The site on Lysin poses a problem of charge and shape. Helices rich in lysine flank a short loop, so an antibody must accommodate long, flexible, positively charged side chains alongside polar backbone and a few nonpolar groups.

The target sequence: MKKLILGLCLMFTAHLSYAVDCPELSISQKVNMLKAYQYGENNMGKGWGITLAAIALQESELGLKVENKKTHDYGIFQNHLKTVVKRNKISPNVAKKKLLKDFDYAAKETHKELEFWTKVHGQPKSKKTLQKVLASYNAGYSYKIPKAKKYSQDVYNNMKVIAQCEFATNISKVNHEKIKKV

The starting antibody Fv: VH: QVQLQQSGPRLVRPSQTLSLTCAISGDSISNEDVSWSWIRQSPSRGLEWLGRTYFLIRWRNDYAVSVKSRITVNPDTSRNQFTLQLNSVTPEDTALYYCARSYHDDDTNQPVIDYWGQGTLVTVSS VL: QSALTQPASVSGSPGQSITISCTGTSSDVRFGRYVSWYQQHPDKAPKVLLYEVSKRASGVSSRFSGSKSGNTASLTISGLQAEDQADYHCSSLDRENFVVFGGGTKLTVL

A model of the two together, with the target as the first chain:
Amino acid sequence: MKKLILGLCLMFTAHLSYAVDCPELSISQKVNMLKAYQYGENNMGKGWGITLAAIALQESELGLKVENKKTHDYGIFQNHLKTVVKRNKISPNVAKKKLLKDFDYAAKETHKELEFWTKVHGQPKSKKTLQKVLASYNAGYSYKIPKAKKYSQDVYNNMKVIAQCEFATNISKVNHEKIKKV
Amino acid sequence: QVQLQQSGPRLVRPSQTLSLTCAISGDSISNEDVSWSWIRQSPSRGLEWLGRTYFLIRWRNDYAVSVKSRITVNPDTSRNQFTLQLNSVTPEDTALYYCARSYHDDDTNQPVIDYWGQGTLVTVSS
Amino acid sequence: QSALTQPASVSGSPGQSITISCTGTSSDVRFGRYVSWYQQHPDKAPKVLLYEVSKRASGVSSRFSGSKSGNTASLTISGLQAEDQADYHCSSLDRENFVVFGGGTKLTVL
Repeated sequence: MKKLILGLCLMFTAHLSYAVDCPELSISQKVNMLKAYQYGENNMGKGWGITLAAIALQESELGLKVENKKTHDYGIFQNHLKTVVKRNKISPNVAKKKLLKDFDYAAKETHKELEFWTKVHGQPKSKKTLQKVLASYNAGYSYKIPKAKKYSQDVYNNMKVIAQCEFATNISKVNHEKIKKV
Repeated sequence: QVQLQQSGPRLVRPSQTLSLTCAISGDSISNEDVSWSWIRQSPSRGLEWLGRTYFLIRWRNDYAVSVKSRITVNPDTSRNQFTLQLNSVTPEDTALYYCARSYHDDDTNQPVIDYWGQGTLVTVSS
Repeated sequence: QSALTQPASVSGSPGQSITISCTGTSSDVRFGRYVSWYQQHPDKAPKVLLYEVSKRASGVSSRFSGSKSGNTASLTISGLQAEDQADYHCSSLDRENFVVFGGGTKLTVL
């Protein structure tokens, strides 16, 4: 048990942001979070931007860990290679390169996967339904196993952190900077 | 144990805004597993779901297409209540208005409306 | 217009079984799986009877049962009693997962 945390938990005069661990992100990670946010909002409906960014954070640390050769999951969203190959009828080498290098391609494959699970579990209008969709993104129909439940809780916690830690302000700042640097 | 208590005017003139309040006891408006709806009932249209508010990471709203341009549902976390505002009413908005809670549990995949307010008959008339 | 079609009325005698149908009439209505039924006595708010087609809400008598076939769900009330005289509303979700109601069925117990 960490003694430092105990002292912090007793301060009710602290700022609300002090009670929440906010990740420090590199510029590259912030750009990837923005891309995930914009793709979700533009293509999946309002509120999906934070969800997609949270998945990217969980799956690859927003682009830092993009290859899992044991499970054959690739890219910022860790798309399953065999699924992508079958869905698109392309070679594994082509699919892997697209998942690693083409953000929109990877996001579209994640979008298709999430769309399928929202049809299975329903549109996520509650925490419970959202967590079923997220758990199935990890484990398919085995969404009730402990590993899948932990995954869905971790992604949900990422969503709360992104929403609370001035991430919306940081996304806005990155947007303005990108517009200026075009 | 959950109770929904409605309040608001029972008579509204055409072109004005219909405003109703629903006070919640026995649950929190910020409960992430439920949503808070307004539903109305009239002889000509039966039960009609109008819209909802709910807290899932952020406050969200869903509005029925038929009223989307005129409706607002607002949470008030400090008073543990939510409101309906329906702008530009006509006599066709005369109805019995209900607030309601819907929940999802692990064994259901749909919202179930499990608690209803007492109902408020709102008449829209000159 | 209601996306869900119900008969306007049904009647039965005490002890009989009756069935109330609910048919999806819109391509946007999510079928069968998301059907719920509400009972409404005069001057009272509706009360949930069944959800997810056939699951009974807490405290609902086993005399109430639900089923579906294709795009039609059914509420069956066995052993009809005087207190079953009420309006019955089916409900489902459209493709946006917004709540839709049937037109309602008035049950008369003769």

Residues are numbered sequentially along each chain, and those without a VH or VL label belong to the target. All structures and changes in binding were computed, and none was checked by measurement. The starting design had no reliable pose on the target and served as the current lead.

The first variant changed VH aspartate 33 to asparagine in CDR-H1 and was predicted to weaken binding. Neither design could be placed with confidence, so contacts offered no explanation, though losing a negative charge could plausibly matter against so basic a surface.

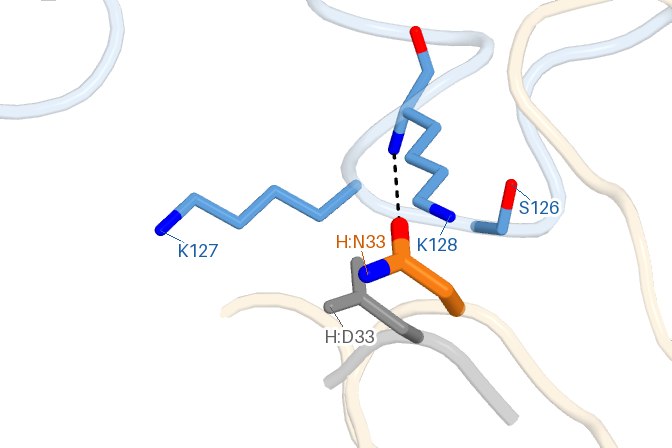
VH aspartate 33 to asparagine is shown with Ser126, Lys127 and Lys128, with the old side chain gray, the new one orange and target residues blue. In every panel, a dashed line is a polar contact in that particular model; the discussion ignores those that don't recur across predictions.

Combining VH arginine 58 to phenylalanine and VH arginine 60 to threonine in CDR-H2 with VL asparagine 97 to serine in CDR-L3 also weakened predicted binding. The pose remained uncertain, and no single substitution could be blamed.

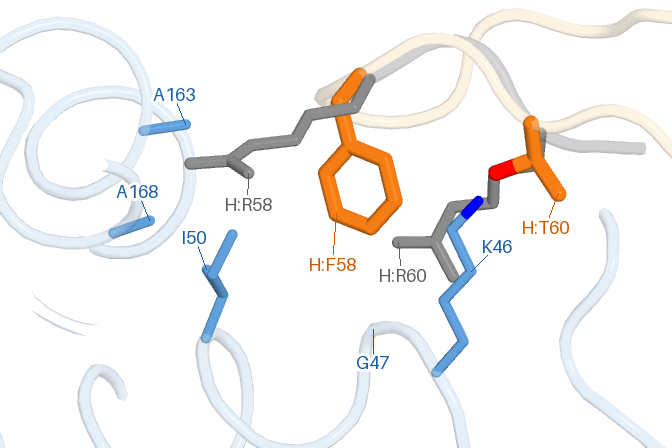
VH arginine 58 to phenylalanine and VH arginine 60 to threonine are shown with Lys46, Gly47 and Ala163.

VL asparagine 97 to aspartate was predicted to strengthen binding greatly, and this variant became the current lead. A well-defined pose emerged, in which VL Asp97 lay against Gln123 and hydrogen-bonded to its backbone. Since aspartate and asparagine are nearly the same shape, the gain probably came from bringing negative charge to a loop flanked by lysines.

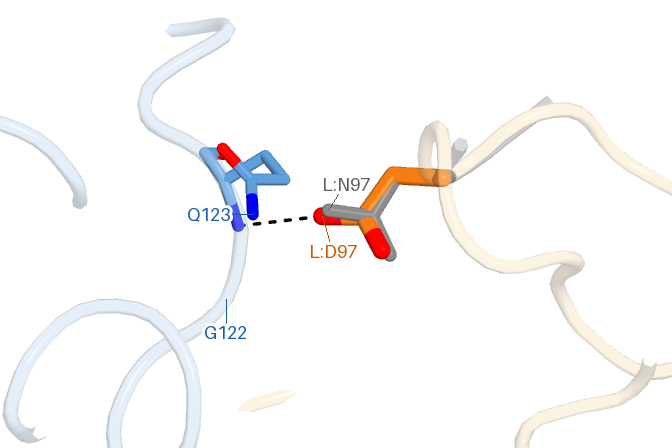
VL asparagine 97 to aspartate is shown with Gly122 and Gln123.

In CDR-H3, VH aspartate 105 to tyrosine weakened binding in the model. The aspartate had grazed Lys128 and Lys132, whereas the tyrosine found no lasting contact. Its bulky, neutral ring apparently had little to offer these lysines.

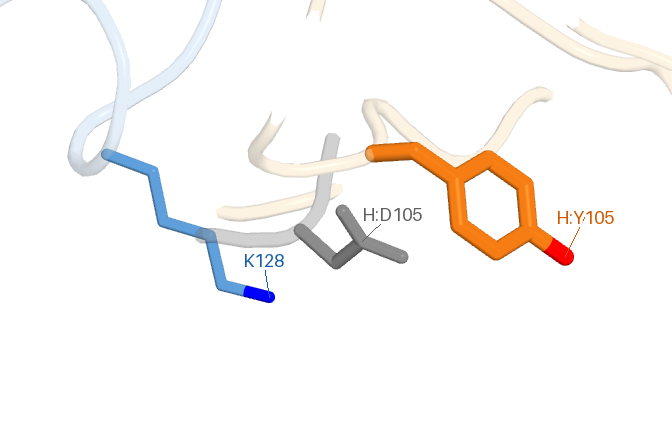
VH aspartate 105 to tyrosine is shown with Lys128.

Changing VH isoleucine 57 to tryptophan in CDR-H2 was predicted to weaken binding sharply. The isoleucine had nestled against Tyr156, Met159 and Lys160 on a target helix, and with tryptophan the pose became unreliable. The indole may have been too large for that patch.

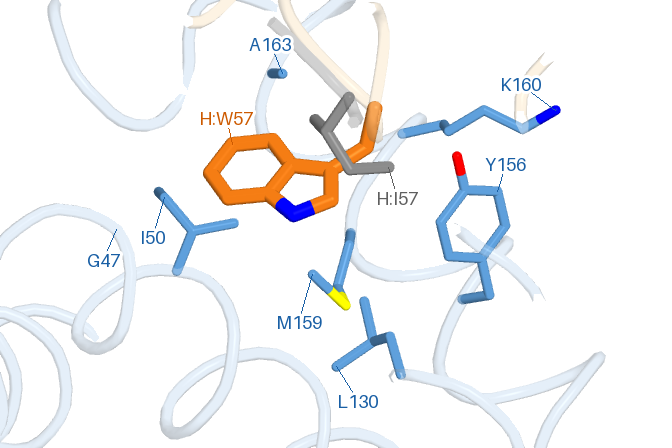
VH isoleucine 57 to tryptophan is shown with Leu130, Tyr156, Met159 and Lys160.

With VL tyrosine 34 to leucine in CDR-L1, predicted binding was much weaker. The tyrosine had only brushed Val120, His121 and Gly122, yet without it no dependable pose remained. Such light contacts hardly explained the loss; the ring may have helped support neighbouring antibody loops.

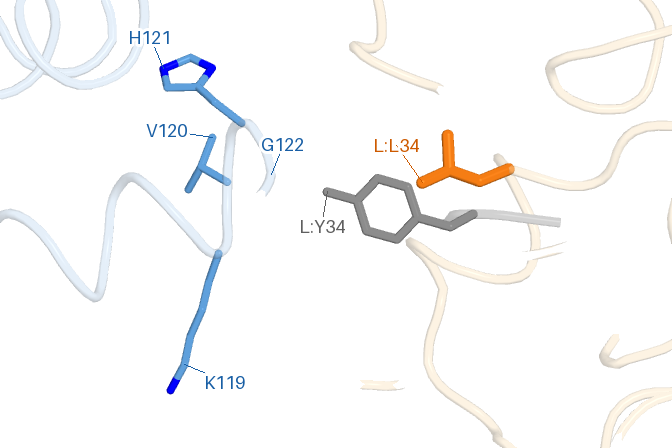
VL tyrosine 34 to leucine is shown with Val120, His121 and Gly122.

VH tyrosine 54 to threonine, in CDR-H2, was predicted to weaken binding. The tyrosine had rested against Lys125, which threonine scarcely reached. An aromatic ring offers a broad face to a lysine's hydrocarbon chain, and losing that face was the likely cost.

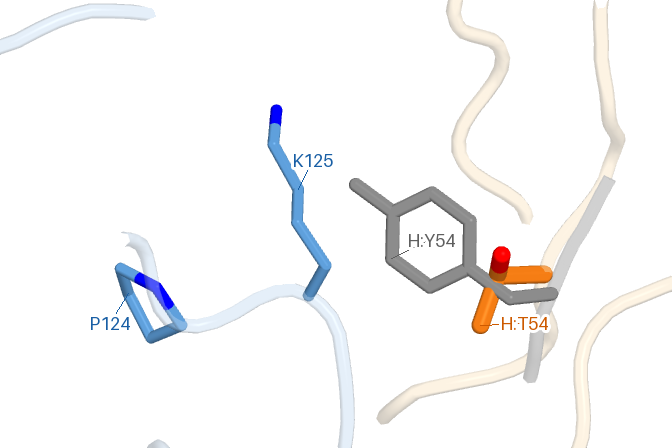
VH tyrosine 54 to threonine is shown with Pro124 and Lys125.

The next variant joined VH aspartate 105 to asparagine and VH asparagine 109 to aspartate in CDR-H3 with VL aspartate 97 to asparagine, and computed binding weakened greatly. In the current lead, VH Asp105 had skimmed Lys128 and Lys132, VH Asn109 had skimmed Val120, His121 and Lys132, and VL Asp97 had held the Gln123 backbone. The variant had no trustworthy pose. The return to VL Asn97 was the likeliest cause, given the earlier single substitution there, though the others may have contributed.

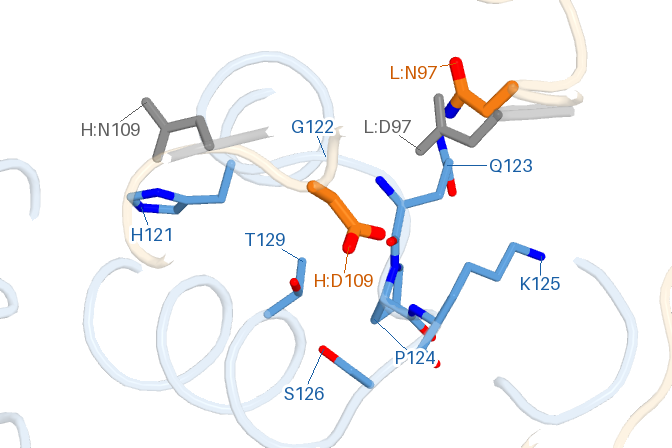
VH asparagine 109 to aspartate and VL aspartate 97 to asparagine are laid onto the earlier design's pose, with His121, Gln123 and Lys125.

VH isoleucine 57 to asparagine was predicted to weaken binding severely. Packing against Tyr156, Met159 and Lys160 gave way to an uncertain pose, perhaps because a polar amide is costly to bury against largely nonpolar atoms.

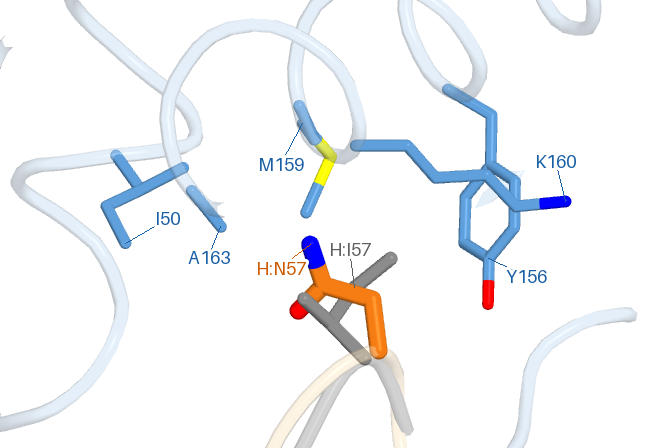
VH isoleucine 57 to asparagine is shown with Tyr156, Met159 and Lys160.

Changing VH isoleucine 57 to threonine likewise left predicted binding far weaker and the pose unresolved. Threonine keeps isoleucine's branching but is shorter and more polar. Taken with tryptophan and asparagine, this suggested that the helical patch required both hydrophobicity and a close fit.

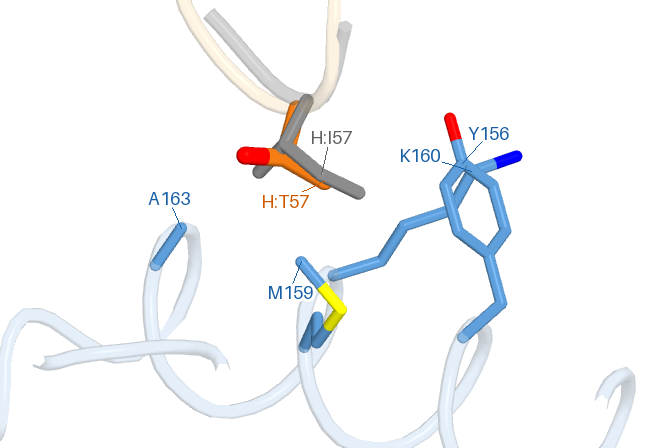
VH isoleucine 57 to threonine is shown with Tyr156, Met159, Lys160 and Ala163.

Together, VH aspartate 33 to glutamate, VH aspartate 106 to proline in CDR-H3 and VL arginine 30 to serine in CDR-L1 greatly weakened modelled binding. VH Asp33 had leaned on Lys128, while VH Asp106 had lightly touched Lys128 and Lys132, and VL Arg30 had grazed Gly122 and Gln123. The variant could not be placed reliably. Proline might have distorted its loop, but the effects were inseparable.

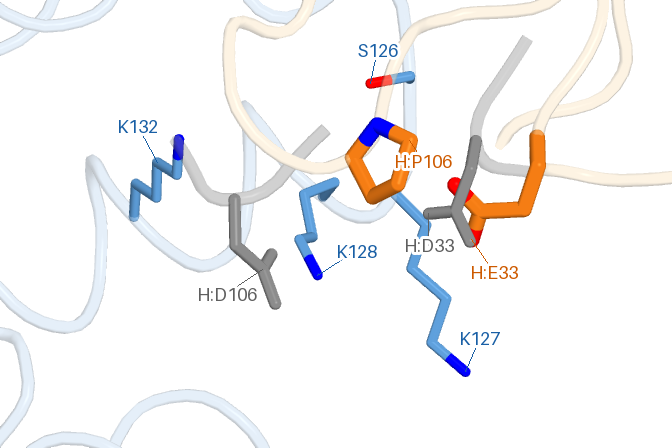
VH aspartate 33 to glutamate and VH aspartate 106 to proline are shown with Lys127, Lys128 and Lys132.

A variant carrying VH glutamate 32 to threonine in CDR-H1, VH arginine 60 to glutamine and VH aspartate 106 to glutamate was predicted to weaken binding. VH Thr32 kept the backbone hydrogen bond and packing with Lys127 but lost glutamate's packing and hydrogen bond with Tyr156. VH Gln60 gave up faint contacts with Lys46 and Gly47. VH Glu106 gained a backbone hydrogen bond to Lys132 and a salt bridge with Lys149, which apparently did not compensate.

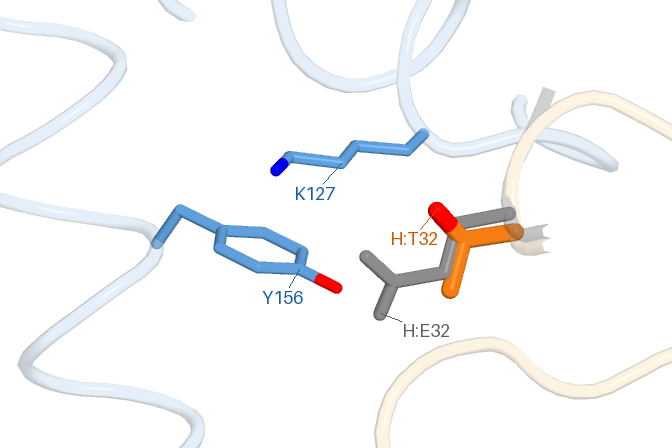
VH glutamate 32 to threonine is shown with Lys127 and Tyr156.

VH valine 34 to alanine in CDR-H1, VH aspartate 105 to glycine and VL aspartate 97 to glutamate were together predicted to strengthen binding greatly, and all three passed into the current lead. The longer VL Glu97 kept both interactions with Gln123 and also packed against Gly122 and Lys125. VH position 34 made no stable target contact before or after, and VH Gly105 only brushed Lys128. Nearby, VH His104 gained packing against Lys128 and Thr129, while VH Tyr103 lost a hydrogen bond to Lys128. Glycine may have let CDR-H3 settle differently, but the credit belonged to the combination.

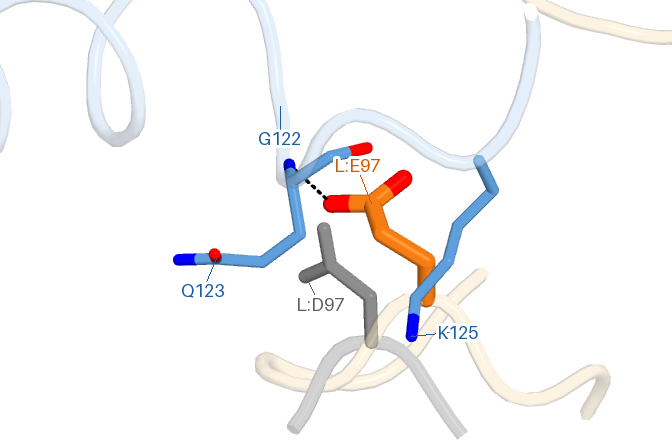
VL aspartate 97 to glutamate is shown with Gly122, Gln123 and Lys125.

Combining VH asparagine 109 to aspartate, VL arginine 33 to alanine in CDR-L1 and VL glutamate 97 to aspartate left predicted binding essentially unchanged, and the current lead stood. Hydrogen bonds from VH Asn109 to Lys132 and from VL Arg33 to the Val120 backbone disappeared, and VL Asp97 engaged only Gln123. A new hydrogen bond from VH Gln110 to the His121 backbone may have offset these losses. The result cautioned against attributing the previous gain to glutamate's reach alone.

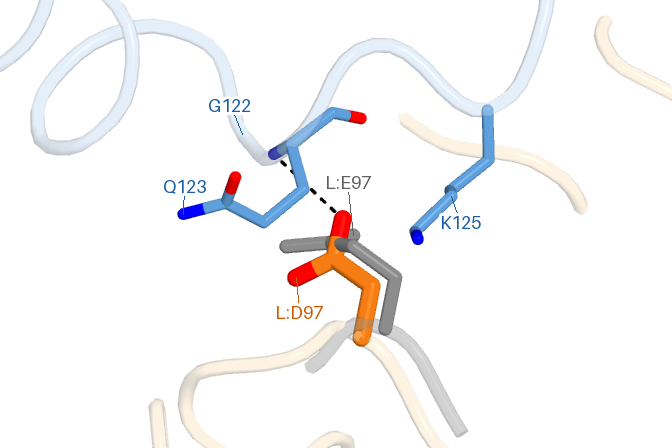
VL glutamate 97 to aspartate is shown with Gly122, Gln123 and Lys125.

When VH tyrosine 103 to aspartate in CDR-H3 accompanied VH asparagine 109 to aspartate and VL arginine 33 to asparagine, binding was predicted to weaken. The old residues had touched Lys128, Lys132 and Val120, respectively, whereas none of the replacements held a contact. VH His104 also lost its packing against Lys128 and Thr129 and its hydrogen bond to Thr129. Extra negative charge seemed to be of little use without suitable placement.

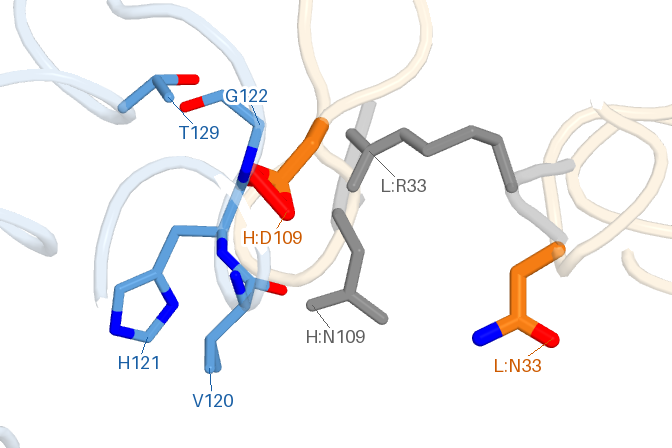
VH asparagine 109 to aspartate and VL arginine 33 to asparagine are shown with Val120, His121 and Thr129, with the old binder laid onto the new pose.

VL arginine 95 to proline, in CDR-L3, made no appreciable difference to computed binding and was not carried forward. Both residues only skirted Gln123, consistent with a peripheral position.

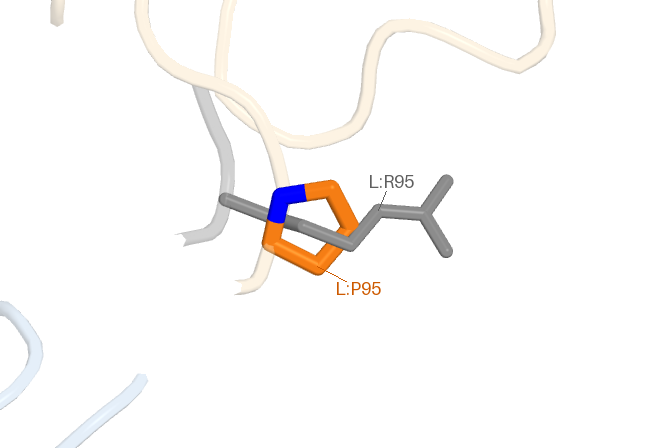
VL arginine 95 to proline is shown with no target residue close enough to draw.

Changing VL glutamate 97 to arginine was predicted to weaken binding greatly. Arginine preserved the packing against Gly122, Gln123 and Lys125 and the hydrogen bond to the Gln123 backbone, so repulsion from Lys125 was a plausible cause. In CDR-H3, VH Asp106 gained packing against Lys128, but VH His104 lost its backbone hydrogen bond to that lysine and its packing against Thr129, which may also have mattered.

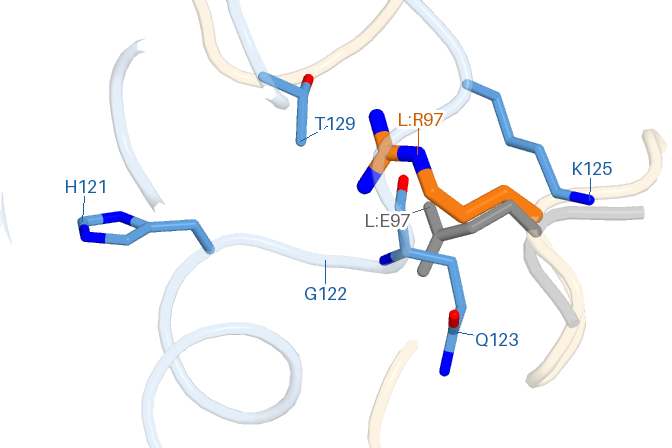
VL glutamate 97 to arginine is shown with Gly122, Gln123 and Lys125.

The best design overall differed from the start by VH valine 34 to alanine, VH aspartate 105 to glycine and VL asparagine 97 to glutamate. It had a confidently modelled interface and was predicted to bind far more strongly.

Its sequence: VH: QVQLQQSGPRLVRPSQTLSLTCAISGDSISNEDASWSWIRQSPSRGLEWLGRTYFLIRWRNDYAVSVKSRITVNPDTSRNQFTLQLNSVTPEDTALYYCARSYHGDDTNQPVIDYWGQGTLVTVSS VL: QSALTQPASVSGSPGQSITISCTGTSSDVRFGRYVSWYQQHPDKAPKVLLYEVSKRASGVSSRFSGSKSGNTASLTISGLQAEDQADYHCSSLDREEFVVFGGGTKLTVL

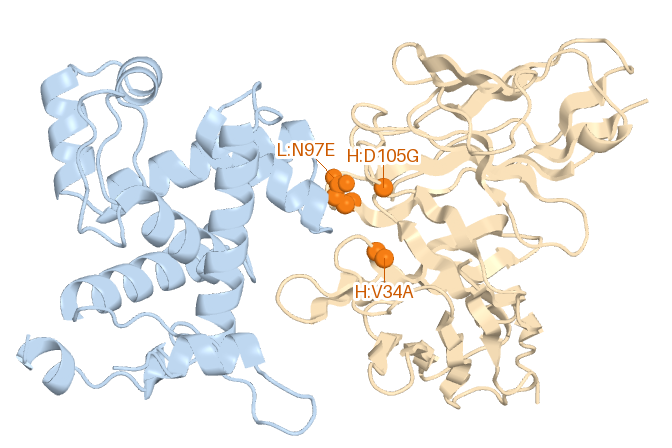
The whole final complex is shown with the target pale blue, the binder pale orange and the side chains that differ from the start as orange spheres.

Against this target, the predictions favored an acidic side chain at VL 97, hydrogen-bonded to the Gln123 backbone, and isoleucine at VH 57, fitted against Tyr156, Met159 and Lys160. They also favored tyrosine at VH 54, against Lys125, and at VL 34. In the best model, VH Glu32 formed a salt bridge with Lys127 and a hydrogen bond to Tyr156, while VH Asp33 and VH Asp106 paired with Lys128. VH Leu56 packed against Leu130 and Tyr156, and VH His104 hydrogen-bonded to Ser126 and Thr129, although neither antibody residue was varied. The predictions argued against asparagine or arginine at VL 97, bulkier or more polar residues at VH 57, a large ring at VH 105, and acids added where they found no partner.